The target is Cas2, an archaeal CRISPR-associated endoribonuclease. The site, approached here by an antibody Fv, spans an arginine-rich helix and the adjoining strands and loops, where aromatic side chains lie among charged ones. All structures and outcomes below come from computation and, although plausible, have not been checked by measurement.

Target sequence: MRLAITYDVSDDGNRRQVYQTLQRYGAWRQFSVFEVDITKAERVELENELEAKIEPNDGDRVRIYRLCKACQDKTTNLGMEPPDEQSNVL

Starting Fv: VH: EVQLVQSGAEVKKPGASVKVSCKASGYTFTDYIMHWVRQAPGQGLEWIGGIFPRIGQRIYRRKFQGRVTMTADTSTSTVYMELSSLRSEDTAVYYCARQDYHNLLYWGQGTLVTVSS VL: DVQVTQSPSSLSASVGDRVTITCRSSQSLQSKDGENFLSWYLHKPGKAPQLLIYEASNRASGVPDRFSGSGSGTDFTLTISSLQPEDFATYYCMQGIESPLTFGQGTKVEIK

Modelled complex:
Amino acid sequence: MRLAITYDVSDDGNRRQVYQTLQRYGAWRQFSVFEVDITKAERVELENELEAKIEPNDGDRVRIYRLCKACQDKTTNLGMEPPDEQSNVL
Amino acid sequence: EVQLVQSGAEVKKPGASVKVSCKASGYTFTDYIMHWVRQAPGQGLEWIGGIFPRIGQRIYRRKFQGRVTMTADTSTSTVYMELSSLRSEDTAVYYCARQDYHNLLYWGQGTLVTVSS
Amino acid sequence: DVQVTQSPSSLSASVGDRVTITCRSSQSLQSKDGENFLSWYLHKPGKAPQLLIYEASNRASGVPDRFSGSGSGTDFTLTISSLQPEDFATYYCMQGIESPLTFGQGTKVEIK
């Protein structure tokens, strides 16, 4: 499934950990925005990892938008075009 | 201790291809983006592209798109950069570098690629 | 693409001199959280580049305190307070806010 993930994390250390976690699953698109293409099992794992690294009492937030397959082709990019993506195995 | 160890120097003719390797150790290979940066003689550092080893996604600088291919082998913790249709202007030292947050903290020792007729 | 431009392209200095190198970005490198994604690297022929300063002003581990960075937004400075023999090298700034990563053209610091 394709997800767009945005975050707002106040602590510098926690923000770096959130960034590093998201890099394991997908591409940085722009500041505080990642897109990932992962399985349901990987999504559960990612959500658990992110929850462990944010502090909601400090106002930390993560939002996950699921992009339907038909909707993905309707994304508009203004400014610099995104890099090419390849799925990889191995 | 994090280490990035690159393959040895290469001499190629114009029109050939070269494949440089970068073997990583001392960290979880799939947790970090690996970048490739080169320096031609008398020139500055030039970013070529990067690879996300867990998922194999690549980002290439536009001028190299179509000539460069980056791959990762998670079983050996090794990233490869292949550059095709070599020209004399591709003579350079090629470095792999691991991204840490928004910085290039760890670098390989460099691989000299010489393109001569 | 975000461009970064260094000044000067080269300089000659003696051991003990104070050296200042500037880097200017075509766009702000500052995040909403106030982080500046500008880093400085030292590069000697035959050696790998070495990270000196990250996020404009933070010294990397093991970097001597004679190296300092300052600036925000679009204007950044690397300062070497008292140049040592091992500091004769080429210095690069790099923006890390977005791809493609871009380097300044370099500043060669040579012995006078």
């Amino acid at each position: 499934m394709r997800l767009a993930i945005t975050y707002d994390v106040s602590d510098d250390g926690n923000r770096r950990q959130v960034y590093q976690t998201l890099q394991r699953y997908g591409a940085w698109r722009q500041f505080s925005v990642f897109e990932v293409d992962i399985t349901k099992a990987e999504r559960v794992e990612l959500e658990n990892e992110l929850e462990a690294k944010i502090e909601p009492n400090d106002g930390d937030r993560v939002r996950i938008y699921r992009l339907c397959k038909a909707c993905q082709d309707k994304t508009t990019n203004l400014g610099m075009e995104p890099p090419d993506e390849q799925s990889n195995v191995l | 201790e994090v280490q990035l160890v690159q393959s040895g120097a290469e001499v190629k003719k114009p029109g050939a291809s070269v494949k440089v390797s970068c073997k990583a150790s001392g960290y979880t290979f799939t947790d970090y983006i690996m970048h490739w940066v080169r320096q031609a003689p008398g020139q500055g550092l030039e970013w070529i592209g990067g690879i996300f080893p867990r998922i194999g996604q690549r980002i290439y600088r536009r001028k190299f798109q179509g000539r460069v291919t980056m791959t990762a082998d998670t079983s050996t913790s090794t990233v490869y950069m292949e550059l095709s249709s070599l020209r004399s202007e591709d003579t350079a030292v090629y470095y792999c570098a691991r991204q840490d947050y928004h910085n290039l903290l760890y670098w390989g020792q460099g691989t000299l690629v010489t393109v001569s007729s | 693409d975000v461009q970064v431009t260094q000044s000067p392209s080269s300089l000659s200095a003696s051991v003990g001199d104070r050296v200042t190198i500037t880097c200017r970005s075509s766009q702000s490198l500052q995040s909403k959280d106030g982080e500046n994604f500008l880093s400085w690297y030292l590069h000697k022929p035959g050696k790998a580049p070495q990270l000196l300063i990250y996020e404009a002003s933070n010294r990397a581990s093991g970097v001597p305190d004679r190296f300092s960075g300052s600036g925000s937004g679009t204007d950044f400075t690397l300062t070497i307070s008292s140049l040592q023999p091992e500091d004769f090298a080429t210095y690069y700034c790099m923006q890390g806010i977005e791809s493609p990563l871009t380097f300044g053209q370099g500043t060669k610091v040579e012995i006078k």

The prefixes H: and L: mark the antibody's heavy and light chains, and unprefixed residues belong to Cas2. Numbering is sequential along each chain.

## Candidate 1

H:F52V + L:D33Y replaces a CDR-H2 phenylalanine resting on Gly26 and Ala27, and a CDR-L1 aspartate that pairs with Arg15 but lies near the like-charged Asp8. The result is a predicted gain, and this candidate becomes the working design.

The pose shifts, with H:Val52 against Arg24, Tyr25 and Gly26. L:Tyr33 hydrogen-bonds to Asp8 and the Val9 backbone and contacts Ser10, Arg15 and Phe31, while the L:Ile97 backbone gains bonds to Trp28 and Phe31. Relief of charge repulsion may contribute, but neither mutation is tested alone.

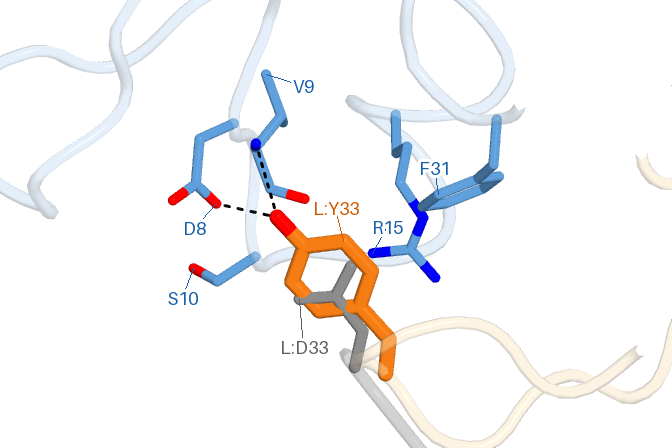
L:D33Y, with the old side chain gray, the new one orange, and target residues Asp8, Val9, Ser10, Arg15 and Phe31 blue. Only one of the repeated predictions is pictured each time, with dashes for its possible hydrogen bonds; some don't hold up in repeat predictions, and the text doesn't count them.

## Candidate 2

L:S31R + L:E35D + L:E98P alters a serine touching Phe31, a glutamate salt-bridged to Arg15 and another glutamate against Gln30. The modelled interaction gets much weaker, and no reliable pose emerges. Arginine may crowd Phe31, aspartate may fall short of Arg15, or proline may distort CDR-L3.

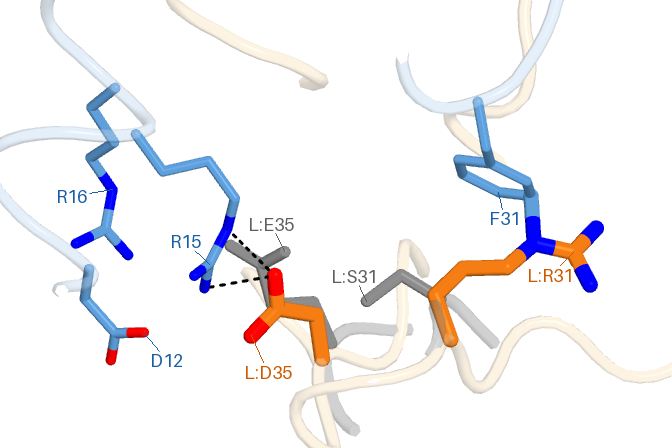
L:S31R + L:E35D with Asp12, Arg15, Arg16 and Phe31.

## Candidate 3

H:V52L + L:Y33S enlarges the valine beside Gly26 and removes the ring spanning Asp8, Arg15 and Phe31. This candidate is far inferior by the score. Its placement is too uncertain to assign contacts, leaving both crowding by leucine and lost tyrosine packing as possibilities.

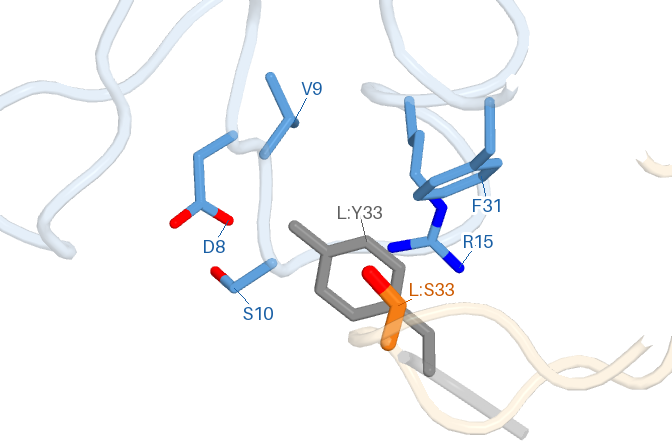
L:Y33S with Asp8, Val9, Ser10, Arg15 and Phe31.

## Candidate 4

H:V52E puts a carboxylate where valine meets Arg24, Tyr25 and Gly26. The mutation is expected to hurt. Glutamate only grazes Gln23, Arg24 and Gly26, and hydrogen bonds from H:Arg54 and the L:Ile97 backbone disappear. Despite the nearby arginine, this spot seems to suit a compact nonpolar group.

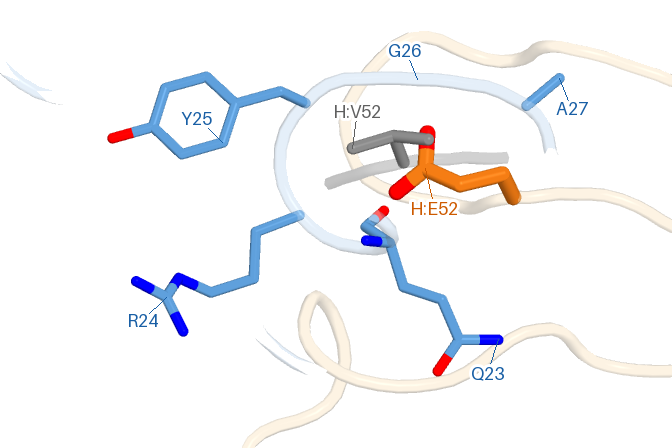
H:V52E beside the stretch from Gln23 to Ala27.

## Candidate 5

L:E98Q neutralizes the glutamate lying against Gln30. The prediction is essentially unchanged, and the mutation is not kept. Glutamine makes the same contact, suggesting that the charge matters little here.

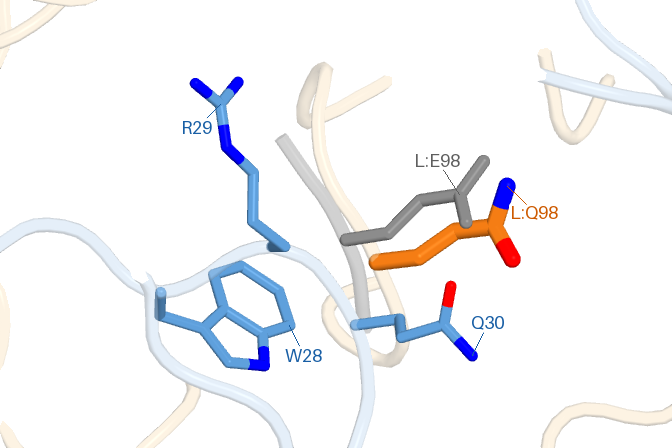
L:E98Q with Trp28, Arg29 and Gln30.

## Candidate 6

H:R54E + H:Y101Q + L:E35D changes an arginine bonded to Tyr25 and Glu45, a tyrosine against Arg16 and Tyr19, and the glutamate paired with Arg15. A large predicted loss follows, without a dependable pose. Repulsion from Glu45, lost aromatic packing and a shortened acid, shared with candidate 2, are all plausible causes.

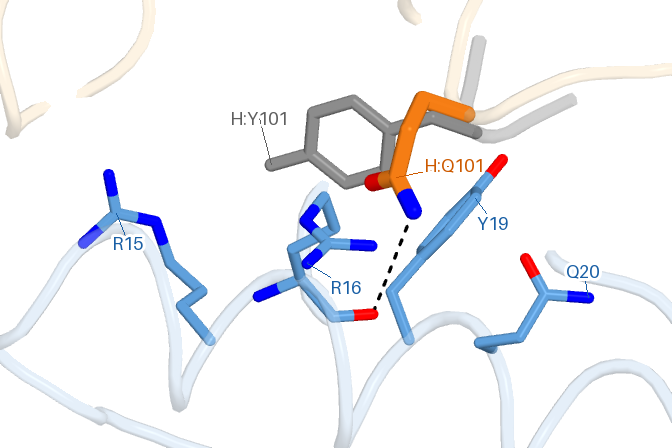
H:Y101Q with Arg15, Arg16, Tyr19 and Gln20.

## Candidate 7

H:Y32N + H:Y101F + L:E35Y replaces a tyrosine brushing Gln20 and Gln23, the tyrosine on Arg16 and Tyr19, and the acidic partner of Arg15. By the model, this candidate is less likely to bind.

H:Asn32 has no stable contact, and H:Phe101 keeps its packing but loses a backbone hydrogen bond to Tyr19. L:Tyr35 bonds to Asp12 instead of pairing with Arg15. The missing salt bridge may explain part of the loss.

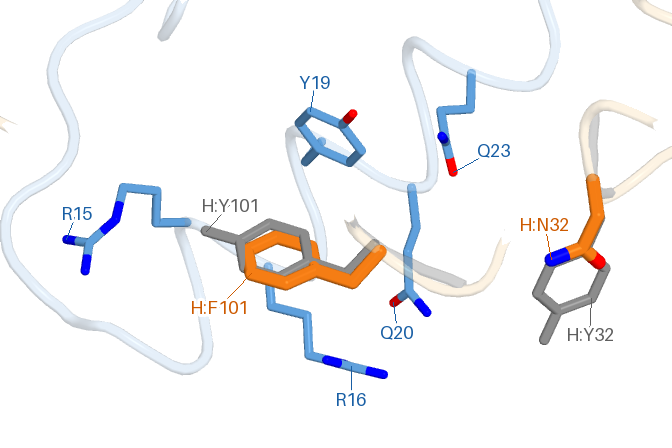
H:Y32N + H:Y101F with Arg15, Arg16, Tyr19, Gln20 and Gln23.

## Candidate 8

H:R54F removes an arginine that bonds to Tyr25 and Glu45 while lying against the like-charged Arg24. The modelled interaction holds about steady, and the working design keeps arginine. Phenylalanine still covers Arg24 and Tyr25, so reduced repulsion may offset the lost polar bonds.

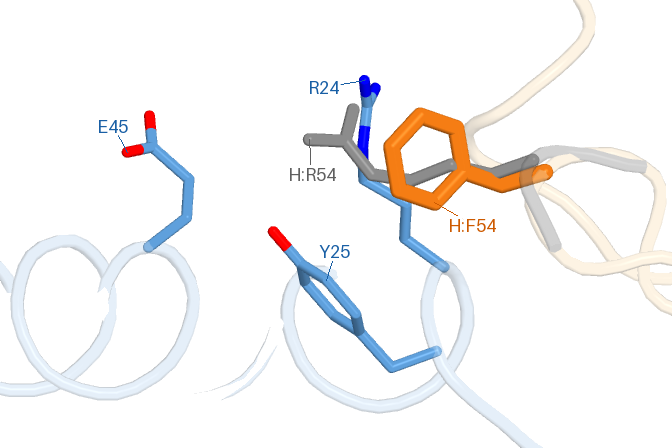
H:R54F with Arg24, Tyr25 and Glu45.

## Candidate 9

L:Y33N substitutes a small amide for the tyrosine bonded to Asp8 and Val9 and touching Ser10, Arg15 and Phe31. The two designs are comparable by the score, and tyrosine stays. Asparagine contacts only Arg15, so the ring's wider reach appears dispensable. Candidate 1 may therefore owe more to removing the aspartate, or to H:Val52.

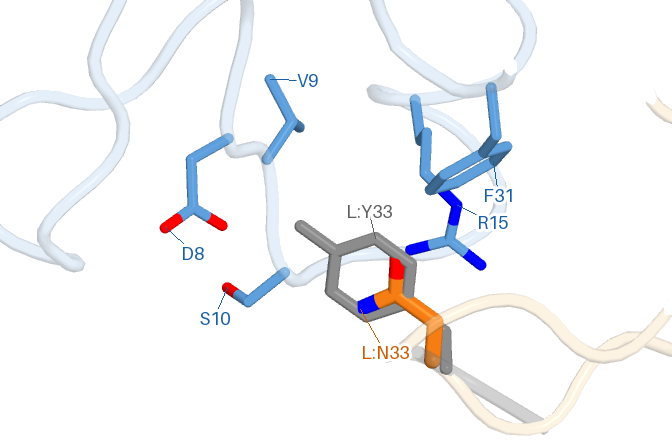
L:Y33N with Asp8, Val9, Ser10, Arg15 and Phe31.

## Candidate 10

H:Y32L + H:Q57Y + L:E98Y changes the tyrosine near Gln20 and Gln23, a glutamine skimming Tyr25 to Ala27 and Glu35 to Asp37, and the glutamate on Gln30. The combination gives a predicted loss.

H:Leu32 finds no lasting partner, H:Tyr57 contacts Gly26, Ala27 and Glu85, and L:Tyr98 meets Met80. Backbone hydrogen bonds to Tyr19 and Phe31 vanish elsewhere, and the new peripheral contacts apparently do not compensate.

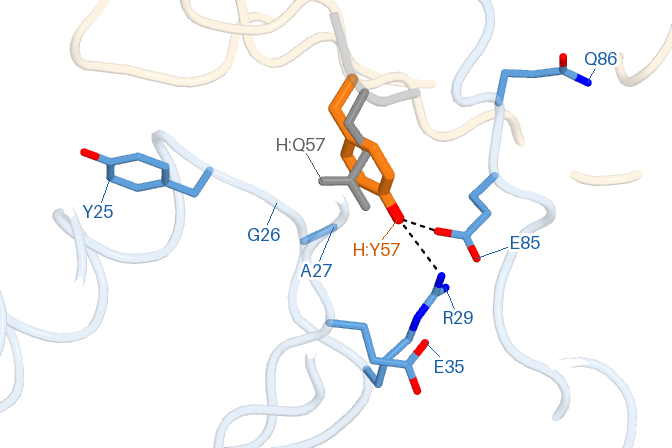
H:Q57Y with target residues including Gly26, Ala27, Glu35 and Glu85.

## Candidate 11

H:V52L + L:E35Y lengthens the side chain against Arg24, Tyr25 and Gly26 and removes the carboxylate paired with Arg15. The model makes binding much less likely and cannot place the Fv with confidence. Both mutations also occur in earlier inferior candidates, consistent with limited room near Gly26, a useful salt bridge, or both.

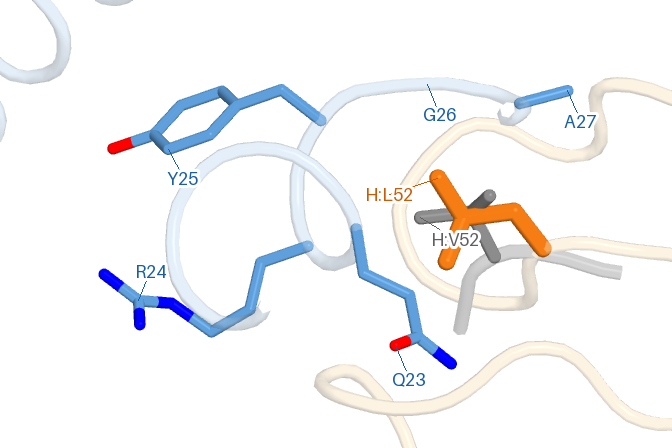
H:V52L beside the stretch from Gln23 to Ala27.

## Candidate 12

H:I55Y + H:Q57F + L:Y33L replaces the isoleucine on Tyr25, the loosely engaged glutamine near Gly26 and the tyrosine bonded to Asp8. Together they are expected to hurt greatly. Two new rings might crowd CDR-H2, but there is no trustworthy geometry to explain the result.

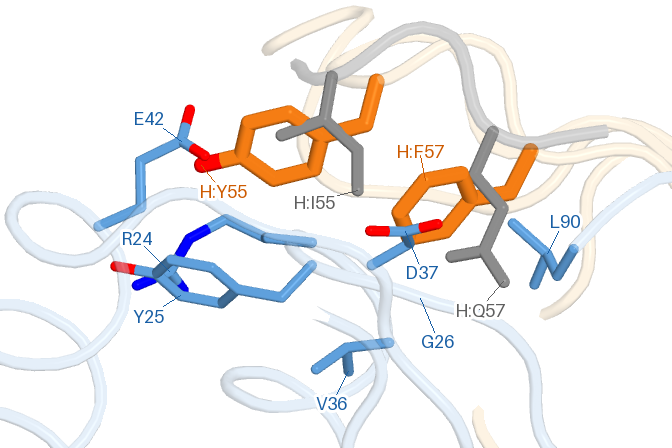
H:I55Y + H:Q57F with target residues including Tyr25, Gly26, Val36 and Asp37.

## Candidate 13

H:Q99N takes one methylene from a CDR-H3 glutamine that hydrogen-bonds to Tyr19 and touches Trp28. The modelled interaction gets much stronger, and the mutation joins the working design.

H:Asn99 bonds to both Tyr19 and Gln23. Gln23 also gains packing from H:Tyr32 and a bond to the H:Ile33 backbone, although backbone bonds from H:Tyr101 to Tyr19 and L:Ile97 to Trp28 are lost. The shorter amide probably lets the heavy chain settle around Gln23.

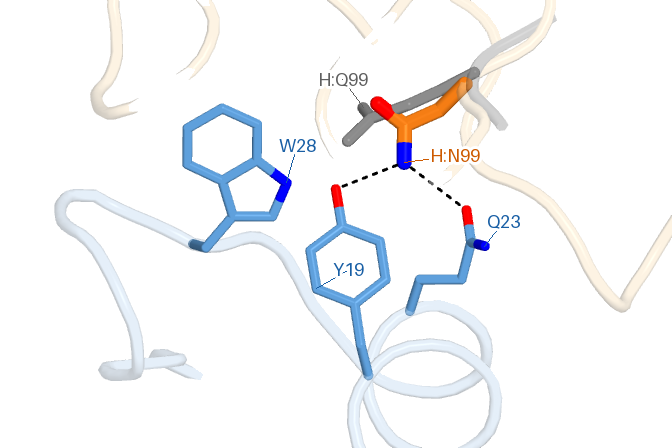
H:Q99N with Tyr19, Gln23 and Trp28.

## Candidate 14

H:I55T + H:Q57F + L:S99T changes an isoleucine now on Tyr25 and Ile38, a glutamine now touching Asn88 and bonded to the Glu35 backbone, and a serine bonded to the backbones of Trp28 and Arg29. The candidate is superior by the score, and all three mutations are carried forward.

H:Thr55 hydrogen-bonds to the Tyr25 backbone, while H:Phe57 spreads over Arg2, Gly26, Ala27 and Glu35 to Asp37. L:Thr99 preserves the serine's bonds and rests against Trp28. H:Q57F also occurs in candidate 12, so any benefit seems to depend on context, perhaps a small neighbour at H:55.

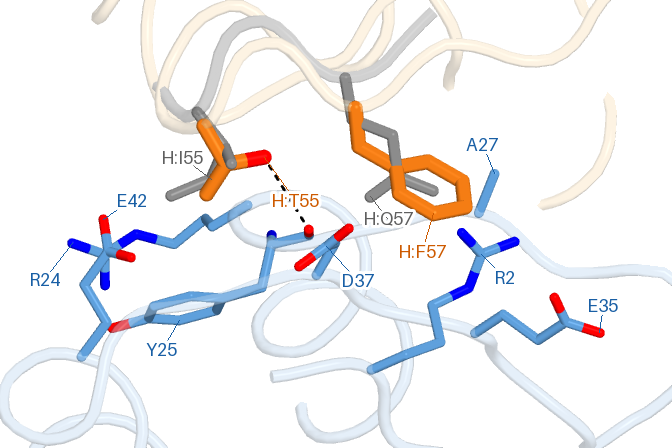
H:I55T + H:Q57F with target residues including Arg2, Tyr25, Ala27, Glu35 and Asp37.

## Candidate 15

H:I33T + H:R54S shrinks an isoleucine against Gln23, Ala27 and Trp28, and the arginine engaging Arg24, Tyr25 and Glu45. The modelled interaction weakens, and the pair is set aside. H:Thr33 retains only its backbone bond to Gln23, and H:Ser54 bonds to the Arg24 backbone. Since phenylalanine is tolerated at H:54, lost packing at either position is a likelier cause than the lost salt bridge.

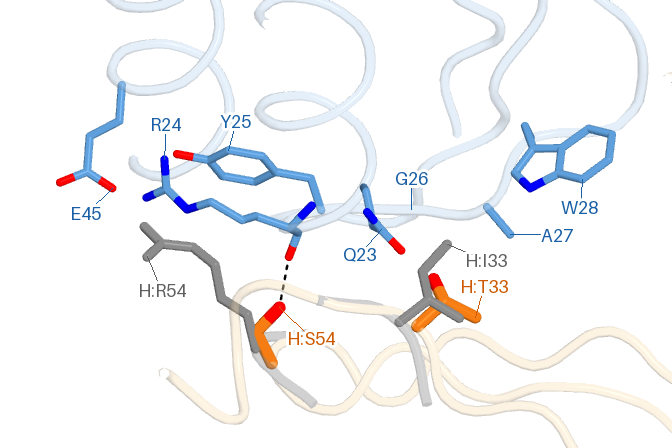
H:I33T + H:R54S with Gln23 through Trp28 and Glu45.

## Candidate 16

H:D100N + L:K32N neutralizes an aspartate whose backbone bonds to Tyr19 and a lysine paired with Asp8. No clear gain or loss is predicted, and neither mutation is adopted. H:Asn100 only skims Tyr19 and Gln23, and L:Asn32 brushes Phe31. The original contacts seem to add little, unless opposing effects cancel.

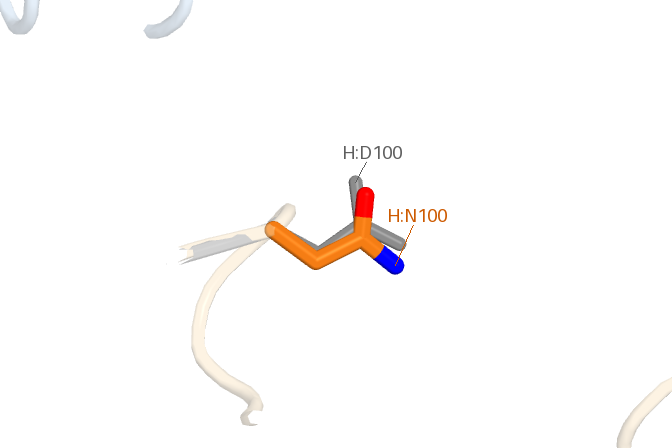
H:D100N, with no target residue close enough to be drawn.

## What the predictions favor

The best design combines H:F52V + H:I55T + H:Q57F + H:Q99N + L:D33Y + L:S99T. It shows a large predicted gain over the start and a confidently modelled interface.

Final Fv: VH: EVQLVQSGAEVKKPGASVKVSCKASGYTFTDYIMHWVRQAPGQGLEWIGGIVPRTGFRIYRRKFQGRVTMTADTSTSTVYMELSSLRSEDTAVYYCARNDYHNLLYWGQGTLVTVSS VL: DVQVTQSPSSLSASVGDRVTITCRSSQSLQSKYGENFLSWYLHKPGKAPQLLIYEASNRASGVPDRFSGSGSGTDFTLTISSLQPEDFATYYCMQGIETPLTFGQGTKVEIK

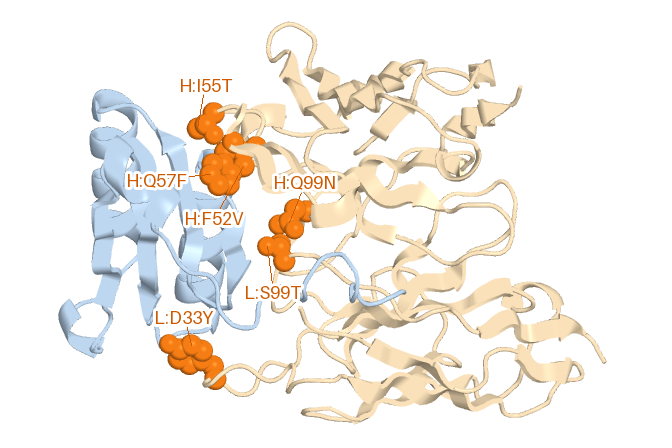
The final complex, with Cas2 pale blue, the Fv pale orange and side chains that differ from the start as orange spheres.

Along the helix, the predictions most clearly favor a short amide at H:99 bridging Tyr19 and Gln23. Combined mutations also support a hydrophobe at H:33 and an aromatic ring at H:101. Around Tyr25 and Gly26, the preference is for compact valine at H:52, a side chain large enough to pack at H:54, and threonine at H:55 together with phenylalanine at H:57.

In the light chain, the favored arrangement has glutamate at L:35 facing Arg15 and Arg16, neutral tyrosine or asparagine at L:33, and CDR-L3 hydrogen bonds to Trp28, Arg29 and Phe31. The predictions argue against glutamate at H:52. Less certainly, because these changes never occur alone, they also disfavor leucine there, replacing L:Glu35 or H:Tyr32, and trimming H:33 and H:54 to small polar residues.